The target was a bacterial response regulator receiver protein.

Target sequence: MEKKSILIIDDDPLTCTVIKNHLRNSMYTSTCLRKGTTASELLFRTPDDFSLIFLDRVLPDIDSSALLKSLKTHPTLRAIPVIMITANAEKSEKINAFQNGIYDLLMKPLDKKLLLLVIKRALEDSRNLVLC

Starting nanobody binder (both chains are numbered sequentially): QVQLAETGGGLVQPGGARTLSCAASESVSDLFLIGWYRQAPGKPRELVAEIINNGKIRYGDSLKGRFTISRDNAANTVNLQMNNLAPEDTALYYCNARDVSSDSLDDYWGQGTQVTVSS

Folding the sequences together gives this model.
Amino acid sequence: MEKKSILIIDDDPLTCTVIKNHLRNSMYTSTCLRKGTTASELLFRTPDDFSLIFLDRVLPDIDSSALLKSLKTHPTLRAIPVIMITANAEKSEKINAFQNGIYDLLMKPLDKKLLLLVIKRALEDSRNLVLC
Amino acid sequence: QVQLAETGGGLVQPGGARTLSCAASESVSDLFLIGWYRQAPGKPRELVAEIINNGKIRYGDSLKGRFTISRDNAANTVNLQMNNLAPEDTALYYCNARDVSSDSLDDYWGQGTQVTVSS
């Protein structure tokens, strides 16, 4: 049975470990990348491979807002829900992220029940939008 | 470093069948994807079939229906069942894998196995 594939873009290996542990024995698979440039390469090469993206607000190599914009202008990738993850965010930063097209924002540390709930909602909402 | 070894090539009669096998030095379930490409003389390399780590299978546009890819985790192989072979299927068939590390995407290729369908 095909599982939904989740891409995690975060340079902190603890974040990757936490999310993978929370998704253990779930209906989801996950892939972690530390760099936004590598993530961009993977996503643009095969845009159908992922159903959801976790995007850290701060990346070591590129501006996460620029990456988000590039995804949302792509005809296939734009449909993928992006959930931003961050250790902290001011109100203005949250507003800006939603205006740039994120589906939701989660604060670290990532709670398992909330993570699974947001994933389920994001995937359900994306499916309904595509089934027009 | 992932090493890939193809077996199962050879001469086949038109309408015949053949199974190619790819053995990997790493667990095939730990690779982001693994699959098959082919290249006929004078033509670009083209996707035949691949399995992504979430279980999704992708076939080349003209090959779906005659070719079936499967993963055998116990044998640690990825197999390509080819049916109703035609001379147009004559090509060097390559196993391909992609490993995704936190910093890079790494592509690996086998040496290839020749499938020749007599005309």

All structures and binding changes were computed with a model of the interface, not measured.

## Mutant 1

The binder carrying Ser101→Thr in CDR3 was predicted to associate with the target less readily than the starting design, which served as the template. Ser101 had only grazed target Cys32 and Leu33, yet with threonine the complex could not be modelled reliably. Such marginal contacts did not explain the loss.

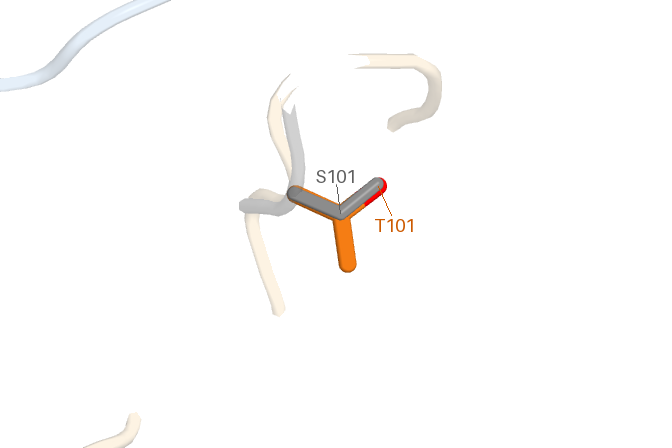
Ser101→Thr, with the old side chain in gray and the new in orange; target residues, blue in these close-ups, were too distant to be drawn here. The close-ups each come from a single predicted structure, whose polar contacts are dashed; the text follows the consensus of the predictions, so the two can differ.

## Mutant 2

The predicted effect of Asp107→Trp on affinity was detrimental. This CDR3 aspartate had formed a salt bridge with Arg45 on a target helix, whereas the mutant had no dependable binding geometry. A bulky, neutral indole cannot supply the countercharge, which probably accounted for the result.

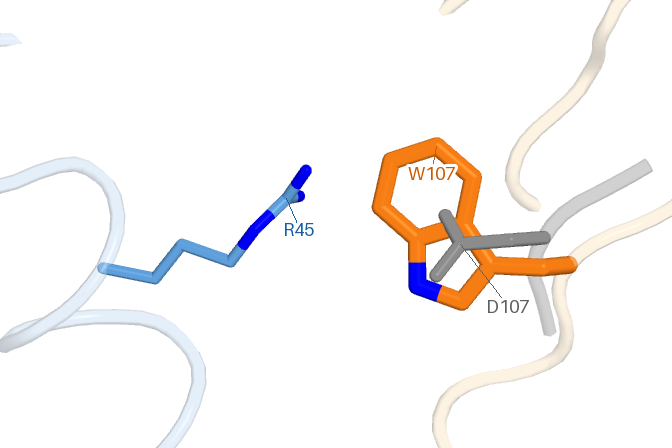
Asp107→Trp beside target Arg45.

## Mutant 3

Per the model, Asn54→Ser with Val100→Arg probably impaired recognition of the target. Asn54 in CDR2 had hydrogen-bonded to the backbone of target Lys3, including through its own backbone, and rested against Lys3, Ser5 and Thr29. Val100 in CDR3 had lain against target Thr31 and Leu33. The mutant could not be placed with confidence, and either the shortened polar side chain or the long, charged replacement for valine could have been responsible.

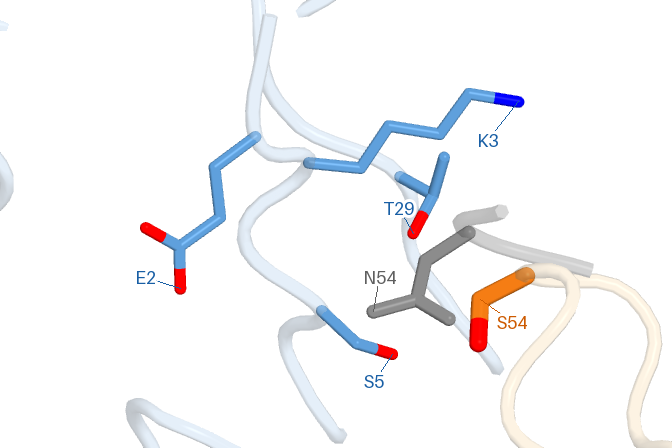
Asn54→Ser with target Glu2, Lys3, Ser5 and Thr29.

## Mutant 4

With Lys56→Tyr and Ser104→Tyr, the binder's predicted hold on the target was weaker. Lys56 in CDR2 had leaned on target Glu2 and donated a hydrogen bond to the Asp48 backbone, while Ser104 in CDR3 had merely brushed target Thr38. No reliable complex emerged. Removing a positive charge from acidic surroundings was a plausible cause, although the tyrosines were not tested separately.

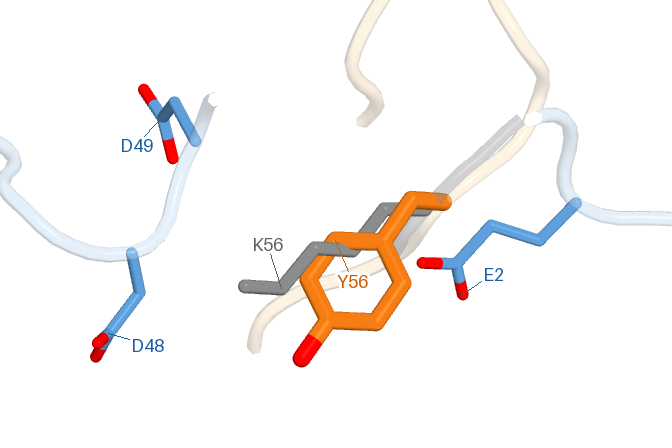
Lys56→Tyr, overlaid on the template's pose, with target Glu2, Asp48 and Asp49.

## Mutant 5

Predicted engagement of the target intensified with Ile52→Leu and Ser101→Thr. In CDR2, Ile52 had scarcely reached target Asp49, but leucine, which branches farther from the backbone, settled against it. Thr101 kept the same faint contact with target Cys32 and Leu33 as serine. Since Ser101→Thr alone had been unfavorable, the gain probably came from the leucine. Both mutations entered the template.

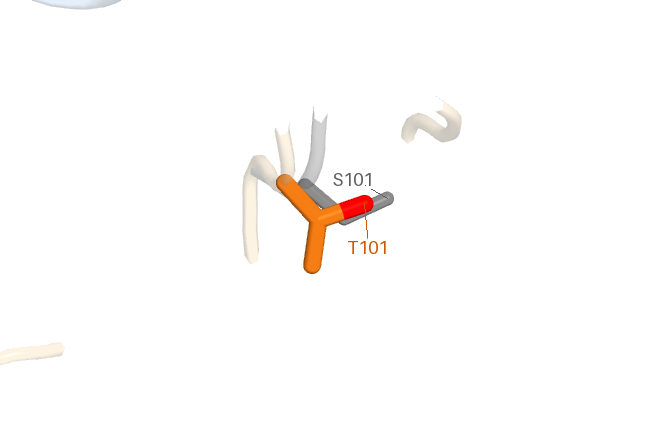
Ser101→Thr, with no target residue near enough to be drawn.

## Mutant 6

Owing to Asn54→Arg and Arg98→Pro, the modelled complex weakened greatly. Asn54 had been bonded to the target Lys3 backbone, and Arg98 in CDR3 had rested against target Arg45 despite their like charges. The mutant's placement was uncertain. Arginine may have been too large for the site around Lys3, and proline may have distorted the base of CDR3, but these effects could not be separated.

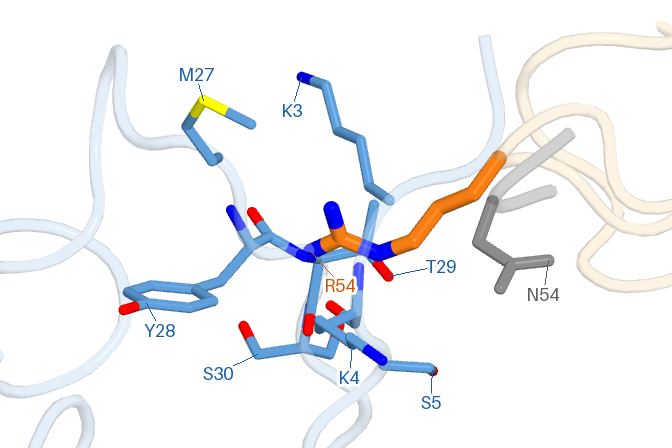
Asn54→Arg, overlaid on the template's pose, with target residues including Lys3, Ser5 and Thr29.

## Mutant 7

The binder carrying Asn54→Glu and Ser102→Gln was predicted to associate far less readily than the template, and no trustworthy arrangement was found. Ser102 in CDR3 had made a backbone-to-backbone hydrogen bond with target Arg34, which glutamine could in principle retain. Suspicion therefore fell more on Glu54, whose carboxylate cannot donate a hydrogen bond to the target backbone as the asparagine amide can, though neither mutation was isolated.

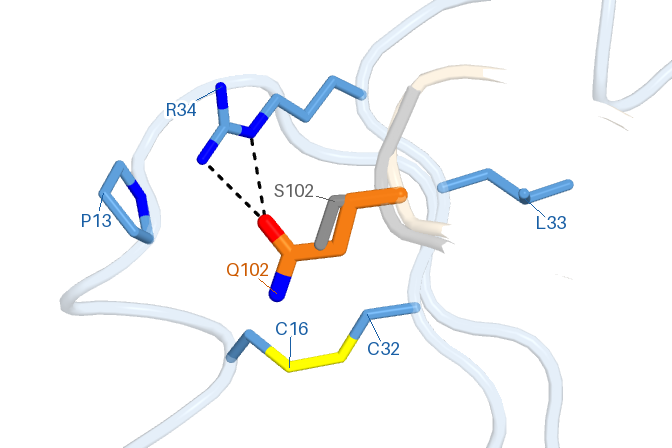
Ser102→Gln with target Pro13, Cys16, Cys32, Leu33 and Arg34.

## Mutant 8

The expected effect of Ser102→Glu on affinity was beneficial. Glutamate preserved the backbone hydrogen bond with target Arg34, added a salt bridge to it, and lay against both Cys32 and Arg34. Elsewhere, binder Phe32 in CDR1 gained contact with target Asp49. The longer, acidic side chain apparently complemented the basic loop residue without disturbing the main-chain pairing. This mutant became the template.

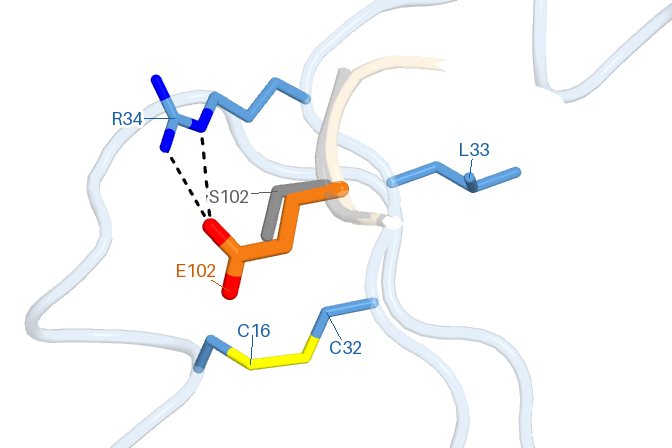
Ser102→Glu with target Cys16, Cys32, Leu33 and Arg34.

## Mutant 9

According to the model, Leu52→Val probably impaired recognition. Leu52 had sat firmly against target Asp49, whereas valine made only glancing contact, as the original isoleucine had. Both β-branched residues thus seemed to lack leucine's reach toward this loop, and leucine was retained.

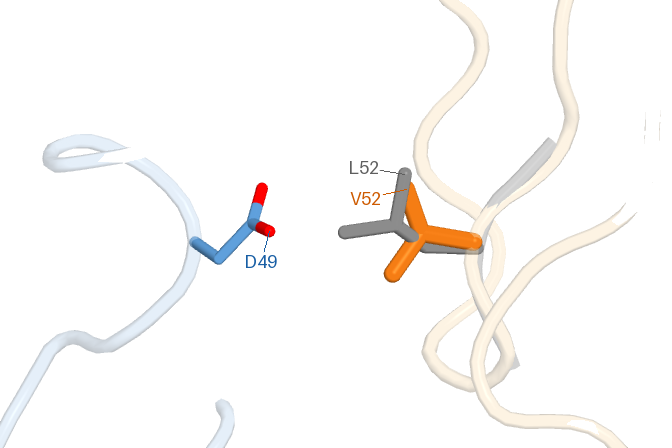
Leu52→Val beside target Asp49.

## Mutant 10

In the Asn54→Gln mutant, the binder's computed hold on the target was much weaker. The hydrogen bonds to the target Lys3 backbone and the fit against Ser5 and Thr29 gave way to an ill-defined complex. Glutamine retains the amide and adds only a methylene, so this single mutation suggested that the site depended on exact side-chain length as well as chemistry.

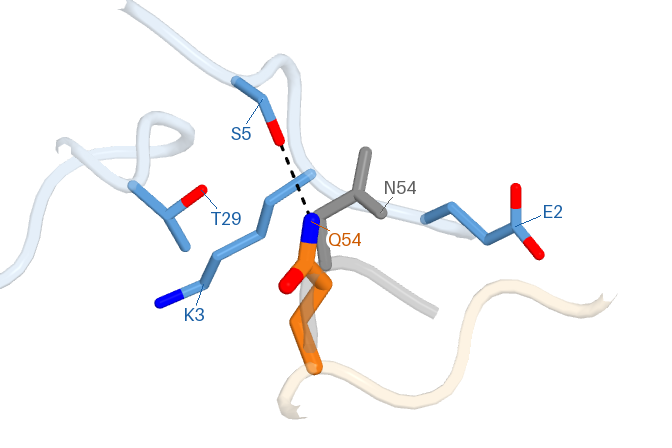
Asn54→Gln with target Glu2, Lys3, Ser5 and Thr29.

## Mutant 11

Modelled engagement of the target waned sharply with Asn54→Tyr. Again, no credible binding mode replaced the asparagine's contacts with target Lys3, Ser5 and Thr29. An aromatic ring probably could not reproduce the close, polar fit of a short amide, consistent with every earlier substitution at this position.

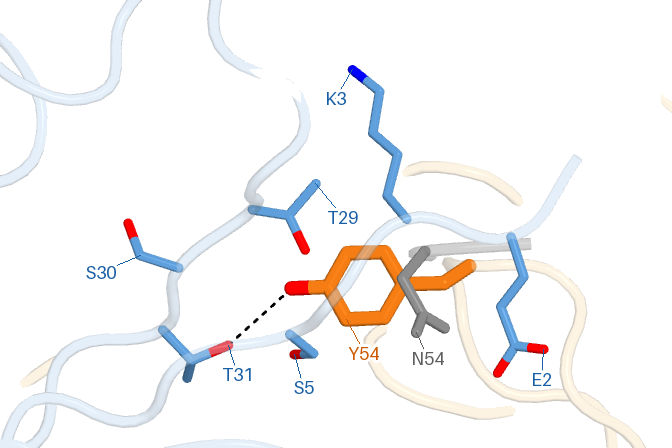
Asn54→Tyr with target Glu2, Lys3, Ser5, Thr29, Ser30 and Thr31.

## Mutant 12

Owing to Lys56→Tyr and Arg58→Thr, the predicted complex weakened markedly. In the current template, Lys56 formed a salt bridge with target Asp48 in addition to its earlier contacts. Arg58, also in CDR2, paired with Asp48 and Asp49 and rested on Thr46. The mutant had no well-defined pose, probably because it lacked both positive charges facing this acidic loop, though the share of each was unknown.

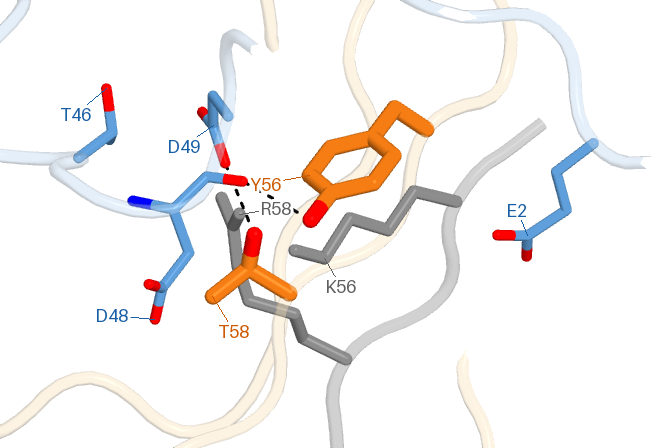
Lys56→Tyr and Arg58→Thr with target Glu2, Thr46, Asp48 and Asp49.

## Mutant 13

The binder carrying Asp103→Asn and Asp107→Ser was expected to associate much less readily than the template. These CDR3 aspartates had formed salt bridges with target Arg34 and Arg45, respectively, and without them the model could not position the binder reliably. Both replacements were polar but neutral, suggesting that charge mattered at one or both sites.

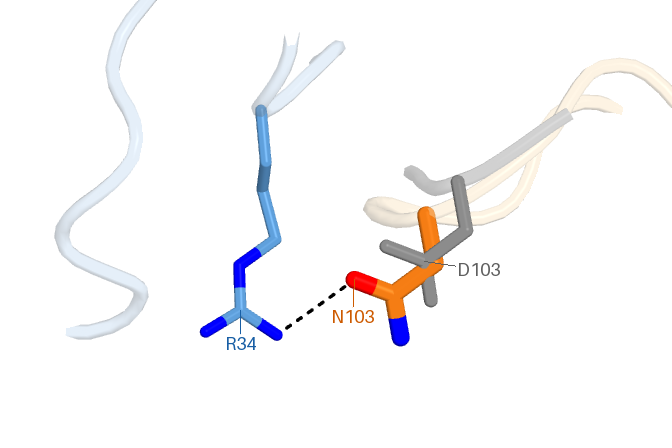
Asp103→Asn beside target Arg34.

## Mutant 14

The combined effect of Gly55→Ala and Leu105→Ile on predicted affinity was beneficial. Gly55 in CDR2 had skimmed target Glu2, and alanine lightly touched Met1 as well. Ile105 in CDR3 lay against the same target helix residues as leucine: Thr38, Glu41 and Leu42. Binder Arg98 no longer pressed against target Arg45, although it remained nearby. These subtle changes did not clearly explain the gain, and neither mutation could be credited alone. Both were carried into the template.

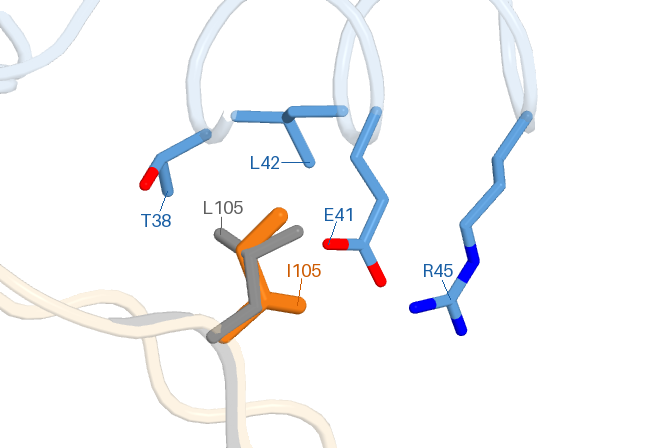
Leu105→Ile with target Thr38, Glu41, Leu42 and Arg45.

## Mutant 15

Per the model, Ser104→Arg with Asp107→Leu probably impaired recognition severely. Arg104, like serine, only brushed target Thr38, while Leu107 exchanged the salt bridge with target Arg45 for a faint contact. A new salt bridge between binder Arg98 and target Asp49 did not compensate. Loss of the acid at position 107 was the likeliest cause, in keeping with the tryptophan and serine mutants, but Arg104 may have contributed.

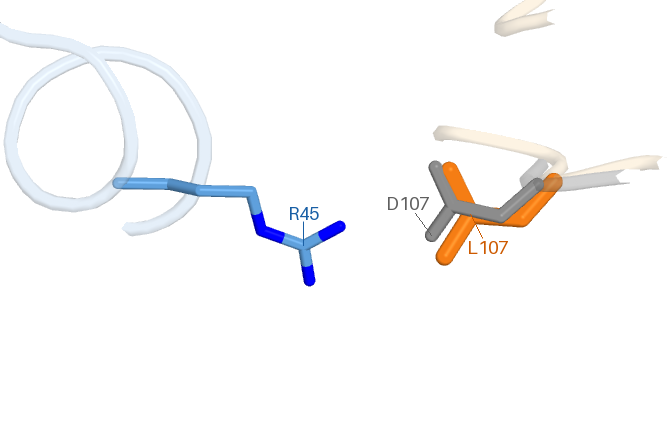
Asp107→Leu beside target Arg45.

## Mutant 16

In the Arg58→Lys mutant, the binder's predicted hold on the target was weaker. Lysine kept the salt bridges with target Asp48 and Asp49, but binder Phe32 lost its contact with Asp49. Charge alone therefore seemed insufficient: the broader guanidinium group may have held the acidic loop in a better position for neighboring contacts.

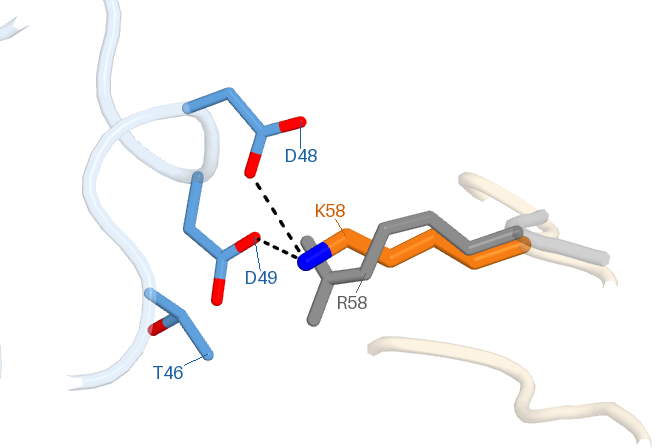
Arg58→Lys with target Thr46, Asp48 and Asp49.

## Mutant 17

Computed engagement of the target waned steeply with Ala55→Val and Ser104→Arg. Ala55 had lightly touched target Met1 and Glu2, and Ser104 had grazed Thr38, so lost contacts hardly explained why the complex became poorly defined. Branched valine might have strained the backbone beside Asn54. However, Arg104 had also been present in the strongly disfavored mutant 15, leaving the cause unresolved.

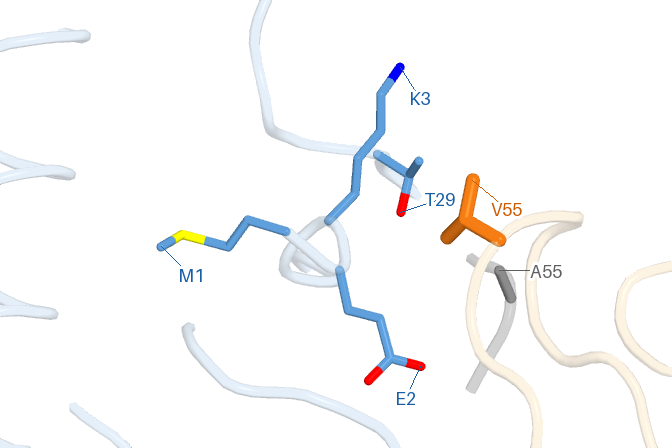
Ala55→Val with target Met1, Glu2, Lys3 and Thr29.

## Mutant 18

Owing to Arg98→Glu, the modelled complex weakened substantially. Arg98 had hydrogen-bonded to target Thr46 while lying near the like-charged Arg45. Glutamate might have relieved that repulsion, yet no reliable pose was obtained. The Thr46 bond may have mattered more, or the new negative charge may have been repelled by nearby target Asp49.

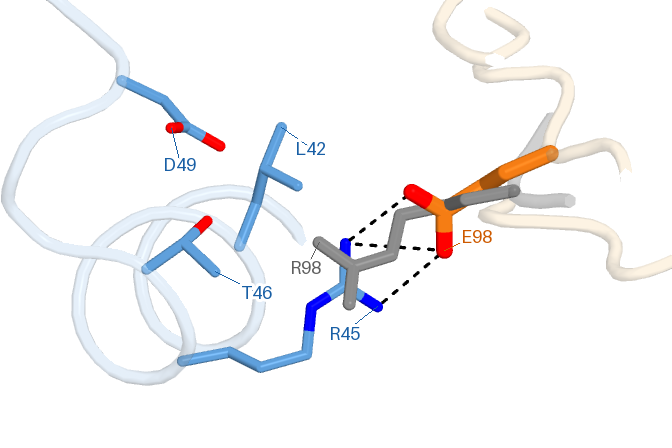
Arg98→Glu with target Leu42, Arg45, Thr46 and Asp49.

## Final design and target preferences

The best design was mutant 14, which combined Ile52→Leu, Gly55→Ala, Ser101→Thr, Ser102→Glu and Leu105→Ile. It was predicted to bind far better than the starting design, with a confidently modelled interface.

Final sequence: QVQLAETGGGLVQPGGARTLSCAASESVSDLFLIGWYRQAPGKPRELVAEILNNAKIRYGDSLKGRFTISRDNAANTVNLQMNNLAPEDTALYYCNARDVTEDSIDDYWGQGTQVTVSS

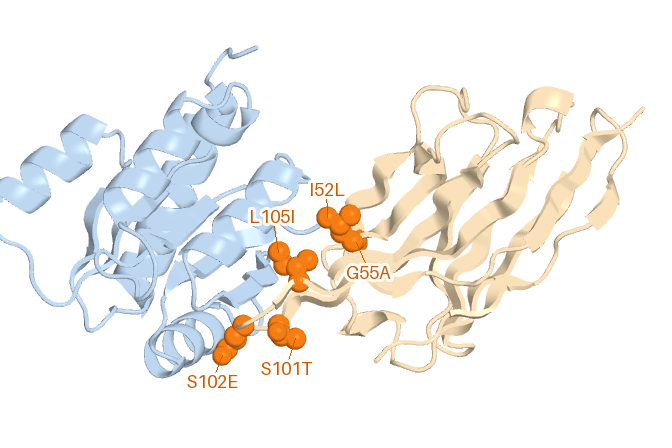
The final complex, with the target in pale blue, the binder in pale orange and side chains differing from the start as orange spheres.

The predictions favored a binder that matched the target's separate charged patches. In CDR2, Lys56 and Arg58 faced the acidic Asp48–Asp49 loop, with arginine preferred to lysine at position 58 and leucine at position 52 reaching Asp49. In CDR3, the acidic Glu102 and Asp103 paired with target Arg34, and Asp107 with Arg45. Binder Asn54 appeared especially constrained, its short amide fitting against target Lys3, Ser5 and Thr29.

Hydrophobic binder residues completed the modelled interface: Phe32 against target Leu42, Asp49 and Phe50, Val100 against Thr31 and Leu42, and Ile105 against Thr38, Glu41 and Leu42. Ala55 and Thr101 were peripheral and had no demonstrated benefit of their own.

The predictions disfavored replacing Asn54, even with glutamine, shortening Leu52, neutralizing the salt-bridging residues, and reversing the charge of Arg98 merely because it lay near another arginine. Large side chains at position 104 and valine at position 55 also appeared only in disfavored mutants, although always alongside another mutation.